# Swaps in a nanobody against a halobacterial integrase

Target, a site-specific integrase from Halobacteria, possibly a single domain of it: MGVYKQLADVPESDRLETYAAEYEGQDTWTEFLEMYLFERYNSDRFKEDARRAGRYWKAHMETCGRHHALATPEDVETWMAALLDRVQVKTAYNSYWVRVERFYWWLQWHTDHPHVYHPPLIAAAAGGAAGTVWEEKISRGRDTDNA

Starting binder, a nanobody (VHH): EVQLVESGGGLVQAGGSLRLFCAASGFTSDDYLTAWLRQAPGKRREWVADIILNKYPAYADSVKDRFTISRDNAKNTVSLQMNSLKPEDTAIYFCARSRPFIIPGPPDSEEAYDYWGQGTQVTVSS

Modelled complex:
């Protein structure tokens, strides 16, 4: 399946907003942790950090009025902007972006979830705070000499 | 003039209960993380519990199953119900707040929070 890179290209019936009723009351973050992430990483510190990031993401998404599995790209941008107001780009990337990015990758490849696009990557492509954090990922892969 | 004021501390026998309150004033919204921390004499300050909005509590392992953090109907008050108290729970308990959705460091660090109360003493006798 292809990944839509712009929200405008996503058919309306495939927009994540159409699945709100299906996700009401579900703890999709915990499903992600137990079915995918904790199978690969199981130290107590890792688990605590992953649960903490999830609590912060869920709280942000509640203020946006959407389920934490059904973010818009703008929800991601708003969260990254709030993070960069308080922490360095490296921290926003390492502690928060990575986990939410992986969450949405897992949703796209999971057979029981309807995700045909990746809100964090769409937000990053538009630039802004999400794009700034995304540049940290790219610079890590190309620059081994960070003086 | 933003303030956090703790209350409800006191002397209690081991096995007893206390309820602490954190009253917030001067804040323009209710979208803060509110935390309880404690410091016993000669010990490092320790994170006890926090809550985001009214839905996302978390607890230190040492108090899990004995303490409950909640936001009460007043909307400007966060409480900590402490049951089955032990002498090791003796400490000054501090209420602290940070901007919504972000603790910029370890939860027991001073830099994690933007606002602090003055503390309330809890003493648990054997």
């Amino acid at each position: 399946m292809g990944v839509y890179k712009q929200l405008a290209d996503v058919p309306e019936s495939d927009r994540l907003e159409t699945y709100a009723a299906e996700y009401e009351g579900q703890d999709t973050w915990t499903e992600f942790l137990e079915m995918y992430l904790f199978e690969r990483y199981n130290s107590d510190r890792f688990k605590e950090d992953a649960r903490r990031a999830g609590r912060y993401w869920k709280a942000h998404m509640e203020t946006c009025g959407r389920h934490h599995a059904l973010a818009t790209p703008e929800d991601v941008e708003t969260w990254m902007a709030a993070l960069l107001d308080r922490v360095q780009v490296k921290t926003a990337y390492n502690s928060y972006w990575v986990r939410v990015e992986r969450f949405y990758w897992w949703l796209q490849w999971h057979t029981d979830h309807p995700h045909v696009y990746h809100p964090p990557l769409i937000a990053a492509a538009a630039g802004g705070a999400a794009g700034t954090v995304w540049e940290e990922k790219i610079s890590r892969g190309r620059d081994t000499d960070n003086a | 003039e933003v303030q956090l004021v703790e209350s409800g501390g006191g002397l209690v026998q081991a096995g007893g209960s206390l309820r602490l309150f954190c009253a917030a004033s001067g804040f323009t919204s209710d979208d803060y993380l509110t935390a309880w921390l404690r410091q016993a004499p000669g010990k490092r300050r320790e994170w006890v519990a926090d809550i985001i909005l009214n839905k996302y509590p978390a607890y230190a392992d040492s108090v899990k199953d004995r303490f409950t953090i909640s936001r009460d109907n007043a909307k400007n008050t966060v409480s900590l119900q402490m049951n089955s108290l032990k002498p090791e729970d003796t400490a000054i308990y501090f209420c602290a707040r940070s901007r919504p959705f972000i603790i910029p460091g370890p939860p027991d660090s001073e830099e994690a929070y933007d606002y602090w109360g003055q503390g309330t003493q809890v003493t648990v006798s054997s």

The site is mostly helical. One stretch of the target presents charged Arg52, Arg55, Lys58 and Glu62 alongside Tyr56, Ala59, His60 and Thr63, while Trp79, Leu83, Arg86, Val87 and Tyr96 complete the surface. The nanobody meets it mainly through its CDR2 and CDR3 loops.

Every structure and binding outcome here is computed, not measured. Numbering runs sequentially along each chain, without an antibody scheme. Residues belong to the binder unless marked as the target's, and each trial builds on the running best.

## Trial 1: Ile103→Trp/Asp114→Trp

In CDR3, Ile103 rests against target Tyr56 and makes a backbone hydrogen bond to target Tyr96, while Asp114 forms a salt bridge with target Arg86. The swaps are predicted to impair binding severely and are dropped. No reliable complex emerges. Lost charge pairing and added bulk are both plausible causes.

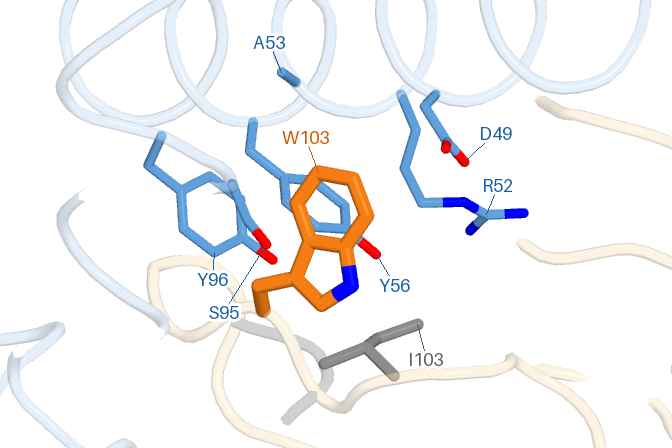
Ile103→Trp laid onto the earlier pose near target Arg52, Tyr56 and Tyr96, with the old side chain gray, the new one orange and target residues blue. In every panel, a dashed line is a polar contact in that particular model; some don't hold up in repeat predictions, and the text doesn't count them.

## Trial 2: Ile52→Trp/Ile102→Trp

Ile52 in CDR2 lies against target Tyr56 and Ala59, and Ile102 in CDR3 against target Leu83. This variant comes out far behind in the prediction. The binder cannot be placed with confidence, perhaps because at least one position lacks room for an indole ring.

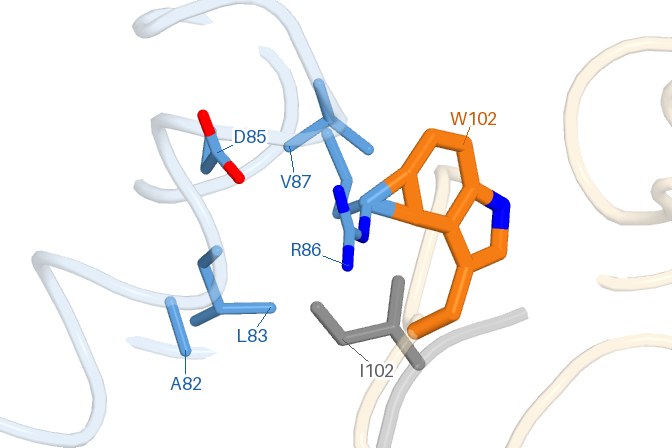
Ile102→Trp with target Leu83, Arg86 and Val87.

## Trial 3: Pro57→Gln/Pro107→Asp

Pro57 in CDR2 grazes target Arg55, as Pro107 in CDR3 does target Arg52. The prediction puts the pair far behind the starting design. Its docking is uncertain, so no new contacts can be read. Proline restricts the backbone, and losing one may loosen a loop.

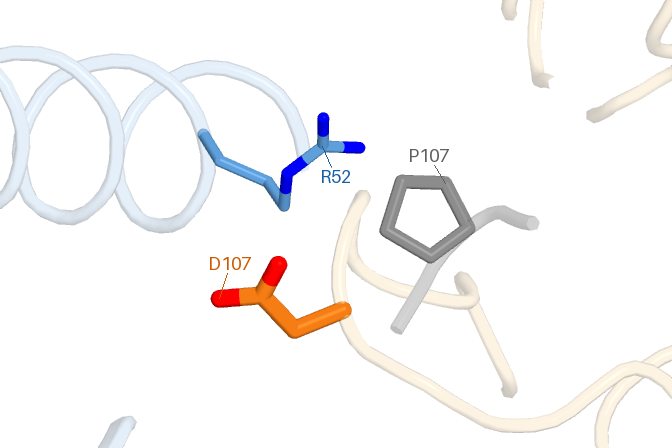
Pro107→Asp laid onto the earlier pose beside target Arg52.

## Trial 4: Ala58→Gln/Pro107→Tyr

Ala58 in CDR2 sits against target Arg55, and Pro107 lightly meets target Arg52. Binding is predicted to be greatly impaired, leaving the starting design as the running best. Again there is no dependable pose. Both trials that remove Pro107 end this way, which suggests a structural role, though neither isolates it.

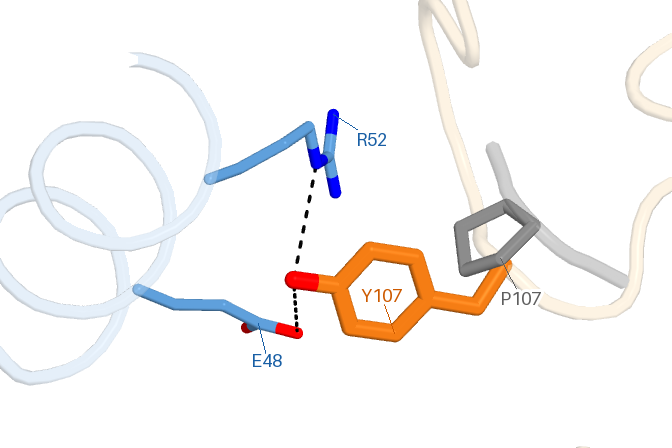
Pro107→Tyr with target Glu48 and Arg52.

## Trial 5: Lys55→Arg/Pro57→Thr

In CDR2, Lys55 lies along target Glu62 and forms a salt bridge with it, while Pro57 just reaches target Arg55. The swaps are predicted to improve binding, and both are carried forward. The new residues keep those contacts, although binder Tyr56 loses a backbone hydrogen bond to target Arg55. Arginine's broad charged group may suit the glutamate better, or threonine may relax the loop. The contacts do not settle it.

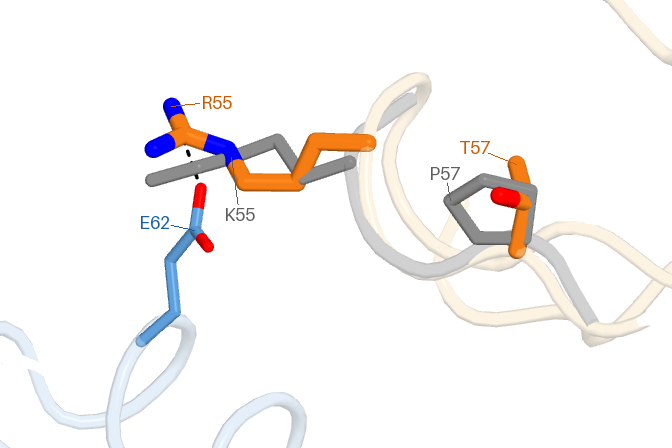
Lys55→Arg/Pro57→Thr with target Glu62.

## Trial 6: Ser98→Gln/Ala112→Glu

Both CDR3 residues hydrogen-bond to target Arg86, Ala112 by a backbone bond. In the prediction, the variant falls far behind the running best. It has no trustworthy placement. An acid near arginine looks attractive, but longer side chains may disrupt the close approach that those bonds require.

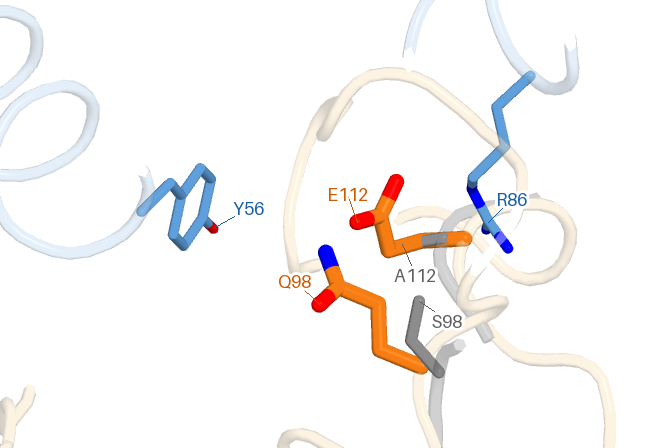
Ser98→Gln/Ala112→Glu laid onto the earlier pose near target Tyr56 and Arg86.

## Trial 7: Ile103→Pro/Pro104→Ala

Ile103 contacts target Tyr56 and has a backbone hydrogen bond to target Tyr96, while Pro104 skims target Arg86, Val87 and Thr91. This pair comes out ahead in the prediction and joins the running best. Pro103 stays against target Tyr56 without the hydrogen bond, Ala104 brushes target Arg86, and Pro100 now leans on that arginine. Shifting the proline may favor a loop shape that fits the surface.

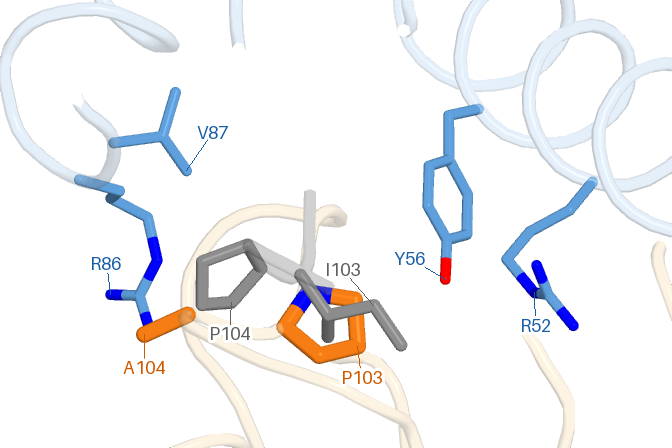
Ile103→Pro/Pro104→Ala with target Arg52, Tyr56, Arg86 and Val87.

## Trial 8: Asp31→Leu/Asn54→Gly

Neither Asp31 in CDR1 nor Asn54 in CDR2 touches the target consistently. Together the swaps are predicted to improve binding, so both stay. Leu31 makes faint contact with target Thr63, Gly54 has no lasting partner, and Ile102 loses its packing against target Tyr56 and Trp79. These contacts do not explain the gain, though glycine might ease a turn in CDR2.

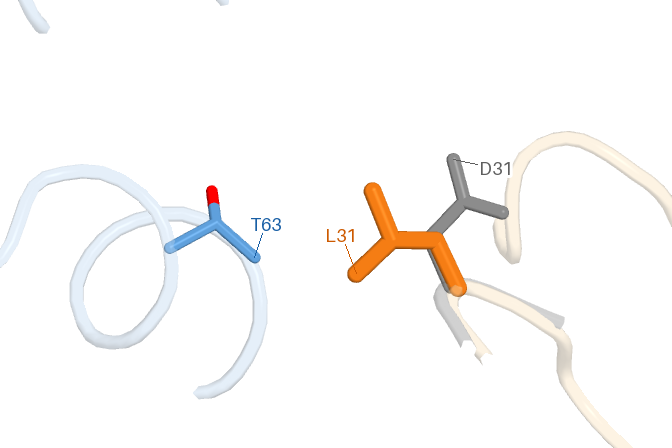
Asp31→Leu with target Thr63.

## Trial 9: Leu53→His/Phe101→His

Leu53 in CDR2 covers target Ala59 and Glu62, and Phe101 in CDR3 spans target Ala59, His60 and Thr63. The histidines come out far behind in the prediction. His53 keeps the packing and adds a hydrogen bond to target Glu62. His101 retains target His60 and gains a backbone hydrogen bond to target Trp79, but leaves target Ala59 and Thr63. The new bonds probably fail to repay the cost of burying polar rings.

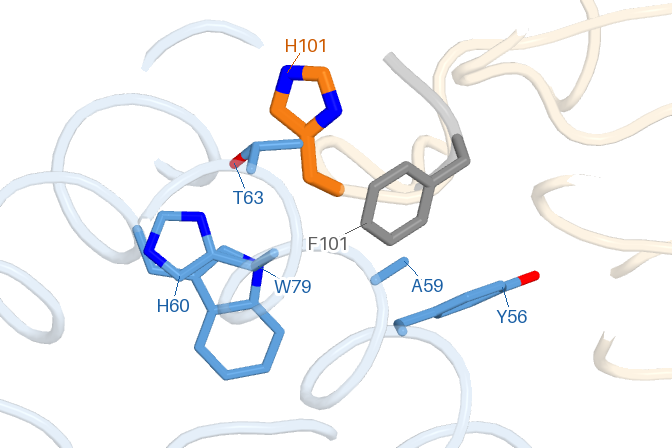
Phe101→His, with the old binder laid onto the new pose, near target Ala59, His60, Thr63 and Trp79.

## Trial 10: Leu53→Gly/Tyr56→Phe

Leu53 meets target Ala59 and Glu62. Binder Tyr56, also in CDR2, lies across target Arg55, Lys58, Ala59 and Glu62, hydrogen-bonding to the last. The swaps are predicted to impair binding. Gly53 loses contact, and Phe56 keeps the packing without the hydrogen bond, while Phe101 picks up target Tyr56. Either the missing leucine or the missing hydroxyl could account for the decline.

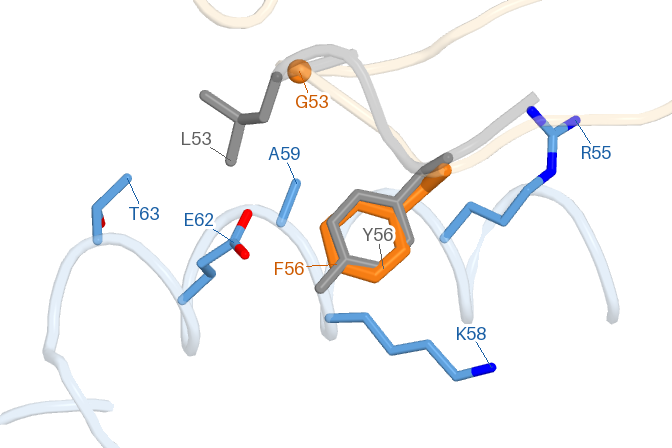
Leu53→Gly/Tyr56→Phe with target Arg55, Lys58, Ala59 and Glu62.

## Trial 11: Pro100→Gly/Phe101→Leu

In CDR3, Pro100 now only grazes target Arg86, while Phe101 covers target Ala59, His60 and Thr63. The prediction places this variant ahead, making it the running best. Gly100 has no stable contact and Leu101 keeps only target Ala59, but Ile102 regains target Tyr56 and Trp79. Arg99 also comes close to the like-charged target Arg86. A more flexible, less bulky loop may let Ile102 settle onto the aromatic patch.

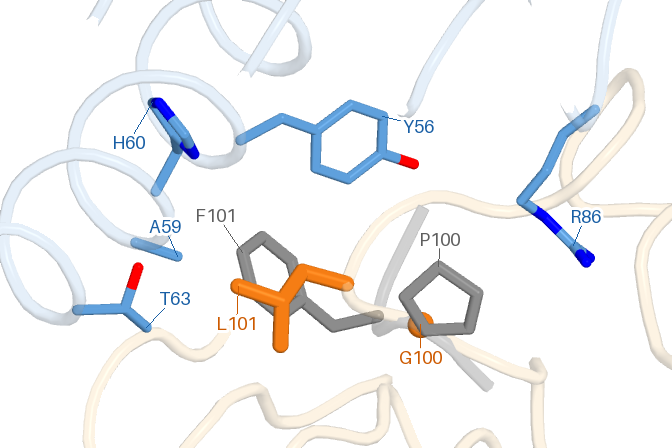
Pro100→Gly/Phe101→Leu with target Tyr56, Ala59, His60, Thr63 and Arg86.

## Trial 12: Asp50→Tyr/Ala104→Met

Asp50 in CDR2 forms a salt bridge with target Arg55, and Ala104 in CDR3 brushes target Arg86 and Val87. The pair is predicted to impair binding sharply. Tyr50 lies against target Arg55 with a hydrogen bond, and Met104 meets target Arg86. Meanwhile, Leu33 loses its packing against target Tyr56, as does Pro107 against target Arg52. A neutral ring may be a poor substitute for the charge pair, and extra bulk may displace neighbors.

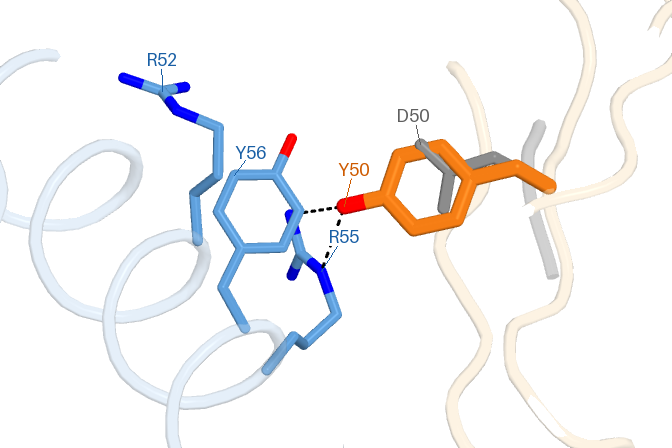
Asp50→Tyr with target Arg52, Arg55 and Tyr56.

## Trial 13: Leu31→Ile/Arg99→Leu

Leu31 lightly touches target Thr63. Arg99 in CDR3 makes a backbone hydrogen bond to target Arg86 despite their shared positive charge. The variant comes out behind in the prediction. Ile31 keeps the faint contact, Leu99 only skims target Arg86, and Leu33 loses its packing against target Tyr56. Any relief from repulsion seems outweighed by the lost contacts.

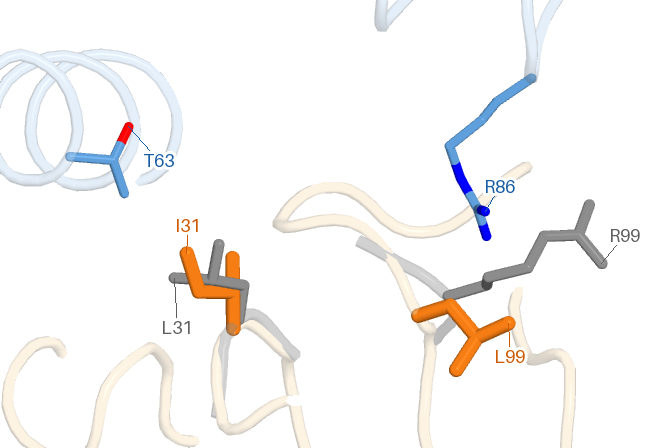
Leu31→Ile/Arg99→Leu with target Thr63 and Arg86.

## Trial 14: Leu31→Asp/Arg55→Gly

Leu31 sits at the rim by target Thr63, while binder Arg55 forms a salt bridge with target Glu62. These swaps are predicted to impair binding greatly. Neither new residue holds a contact. Losing the salt bridge is the likelier cause, although the return of Asp31 may contribute.

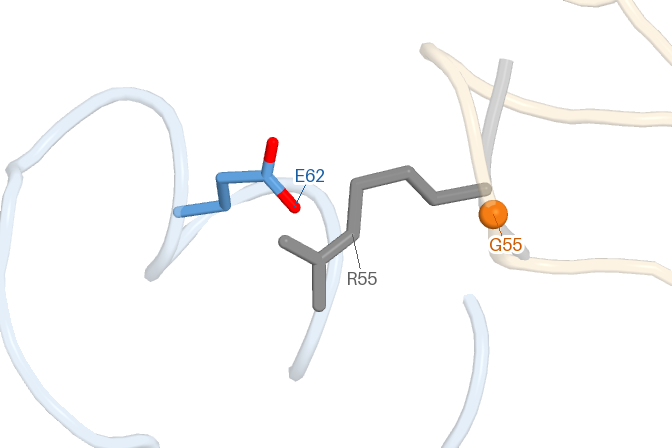
Arg55→Gly with target Glu62.

## Trial 15: Tyr56→Arg/Arg99→Asp

Binder Tyr56 spans the target helix from Arg55 to Glu62, and Arg99 has its backbone bond to target Arg86. The result lands far behind in the prediction. Arg56 gains a salt bridge to target Glu62 but packs only against target Lys58 and Ala59. Asp99 keeps the backbone bond, and Ile102 loses target Trp79. Better charge matching apparently cannot make up for reduced packing.

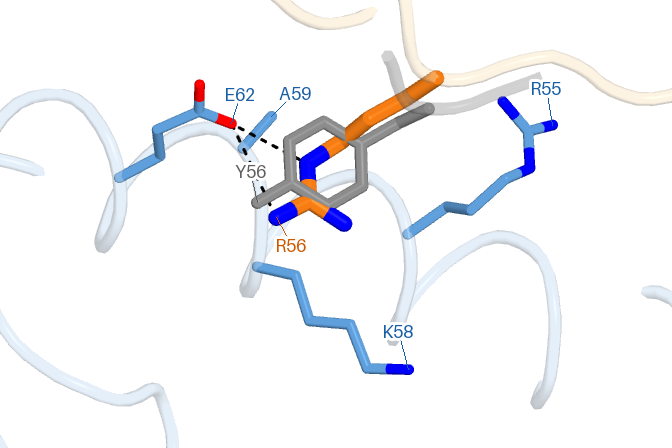
Tyr56→Arg with target Arg55, Lys58, Ala59 and Glu62.

## Trial 16: Tyr56→Lys/Ala58→Trp

Binder Tyr56 and Ala58 both rest on target Arg55, with the tyrosine extending over target Lys58, Ala59 and Glu62. Replacing them is predicted to impair binding heavily. Lys56 forms a salt bridge with target Glu62 but gives up target Arg55 and Lys58, while Trp58 meets target Arg51 and Arg55. A flexible cation again seems a poor replacement for the ring, though tryptophan's bulk may share the blame.

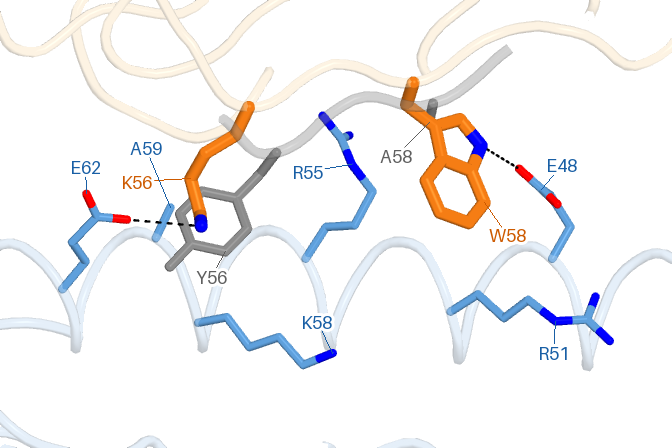
Tyr56→Lys/Ala58→Trp with target Arg51, Arg55, Lys58, Ala59 and Glu62.

## Trial 17: Leu33→Trp/Arg55→His

Leu33 in CDR1 presses against target Tyr56, and binder Arg55 pairs with target Glu62. The prediction leaves this variant behind the running best. Trp33 hardly reaches the tyrosine, and His55 offers a hydrogen bond in place of the salt bridge. Mostly neutral histidine probably attracts the glutamate less, and the larger ring at position 33 may fit poorly.

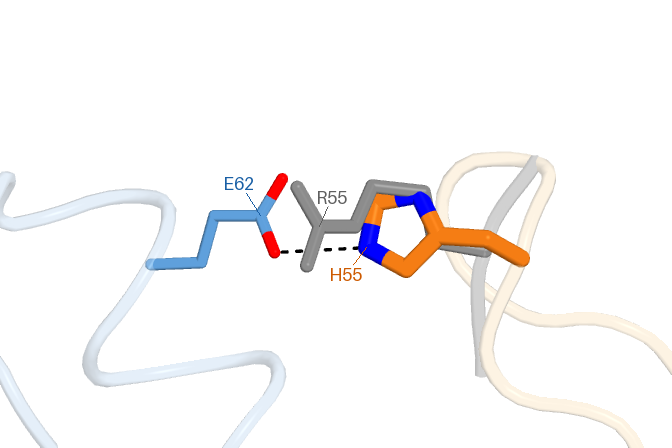
Arg55→His with target Glu62.

## Trial 18: Ser98→Arg/Pro103→Tyr

In CDR3, Ser98 has marginal contact with target Arg86, and Pro103 sits on target Tyr56. The pair comes out far behind in the prediction. Arg98 presses against the like-charged target Arg86, while Arg99's charge is no longer close to it. Tyr103 trades its packing for a backbone hydrogen bond to target Tyr96. Leu101 gains target His60 and Ala104 gains target Tyr96, but repulsion or the lost packing may cost more.

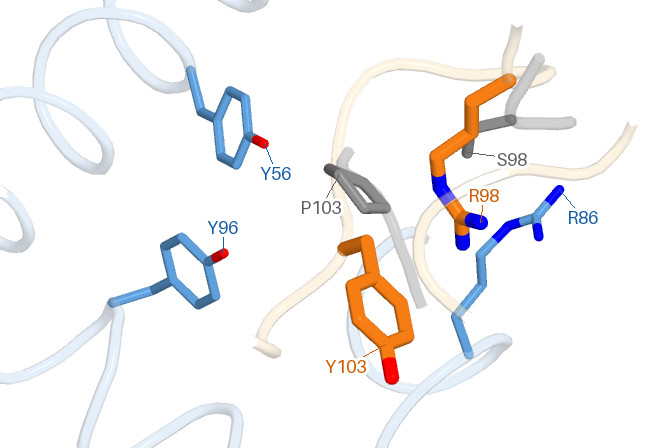
Ser98→Arg/Pro103→Tyr with target Tyr56, Arg86 and Tyr96.

## The swaps carried forward

The overall best is the design from trial 11, which comes out far ahead of the start in the prediction and has a confidently modelled interface. It combines Lys55→Arg/Pro57→Thr, Ile103→Pro/Pro104→Ala, Asp31→Leu/Asn54→Gly and Pro100→Gly/Phe101→Leu.

Final sequence: EVQLVESGGGLVQAGGSLRLFCAASGFTSDLYLTAWLRQAPGKRREWVADIILGRYTAYADSVKDRFTISRDNAKNTVSLQMNSLKPEDTAIYFCARSRGLIPAGPPDSEEAYDYWGQGTQVTVSS

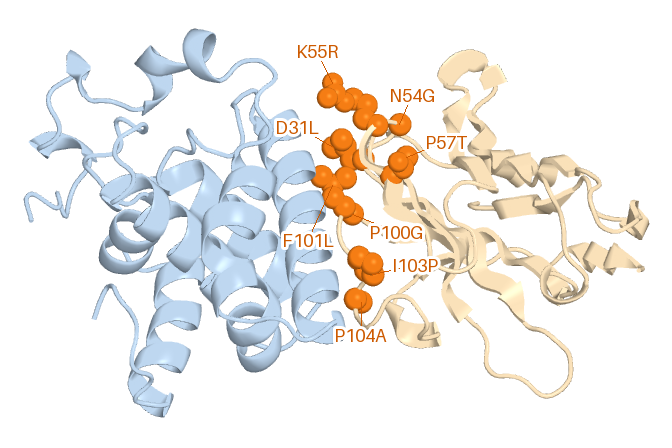
The whole final complex, with the target pale blue, the binder pale orange and side chains that differ from the start as orange spheres.

## What this target wants from a binder

In CDR2, the predictions favor complementary charges flanking a nonpolar center: an acid at position 50 for target Arg55, and arginine at position 55 for target Glu62. Between them, aliphatic Ile52 and Leu53 cover target Ala59. Binder Tyr56 supplies a ring across the helix and a hydrogen bond to target Glu62, while small Ala58 fits against target Arg55.

In CDR3, they favor moderately sized nonpolar side chains: Leu101 on target Ala59, Ile102 among target Tyr56, Trp79 and Leu83, and Pro107 on target Arg52. Pro103 joins CDR1's Leu33 against target Tyr56. Target Arg86 takes a salt bridge from Asp114 and backbone hydrogen bonds with Arg99 and Ile102.

The predictions disfavor designs that put tryptophan into the interface, remove the existing salt bridges, exchange binder Tyr56 for a cation, enlarge Ser98 or replace Pro107. A new polar bond is no assurance of better predicted binding, whereas every retained pair preserves the salt bridges and changes a proline or glycine, suggesting that loop shape matters. Because all swaps come in pairs, the preference at any single position remains an inference.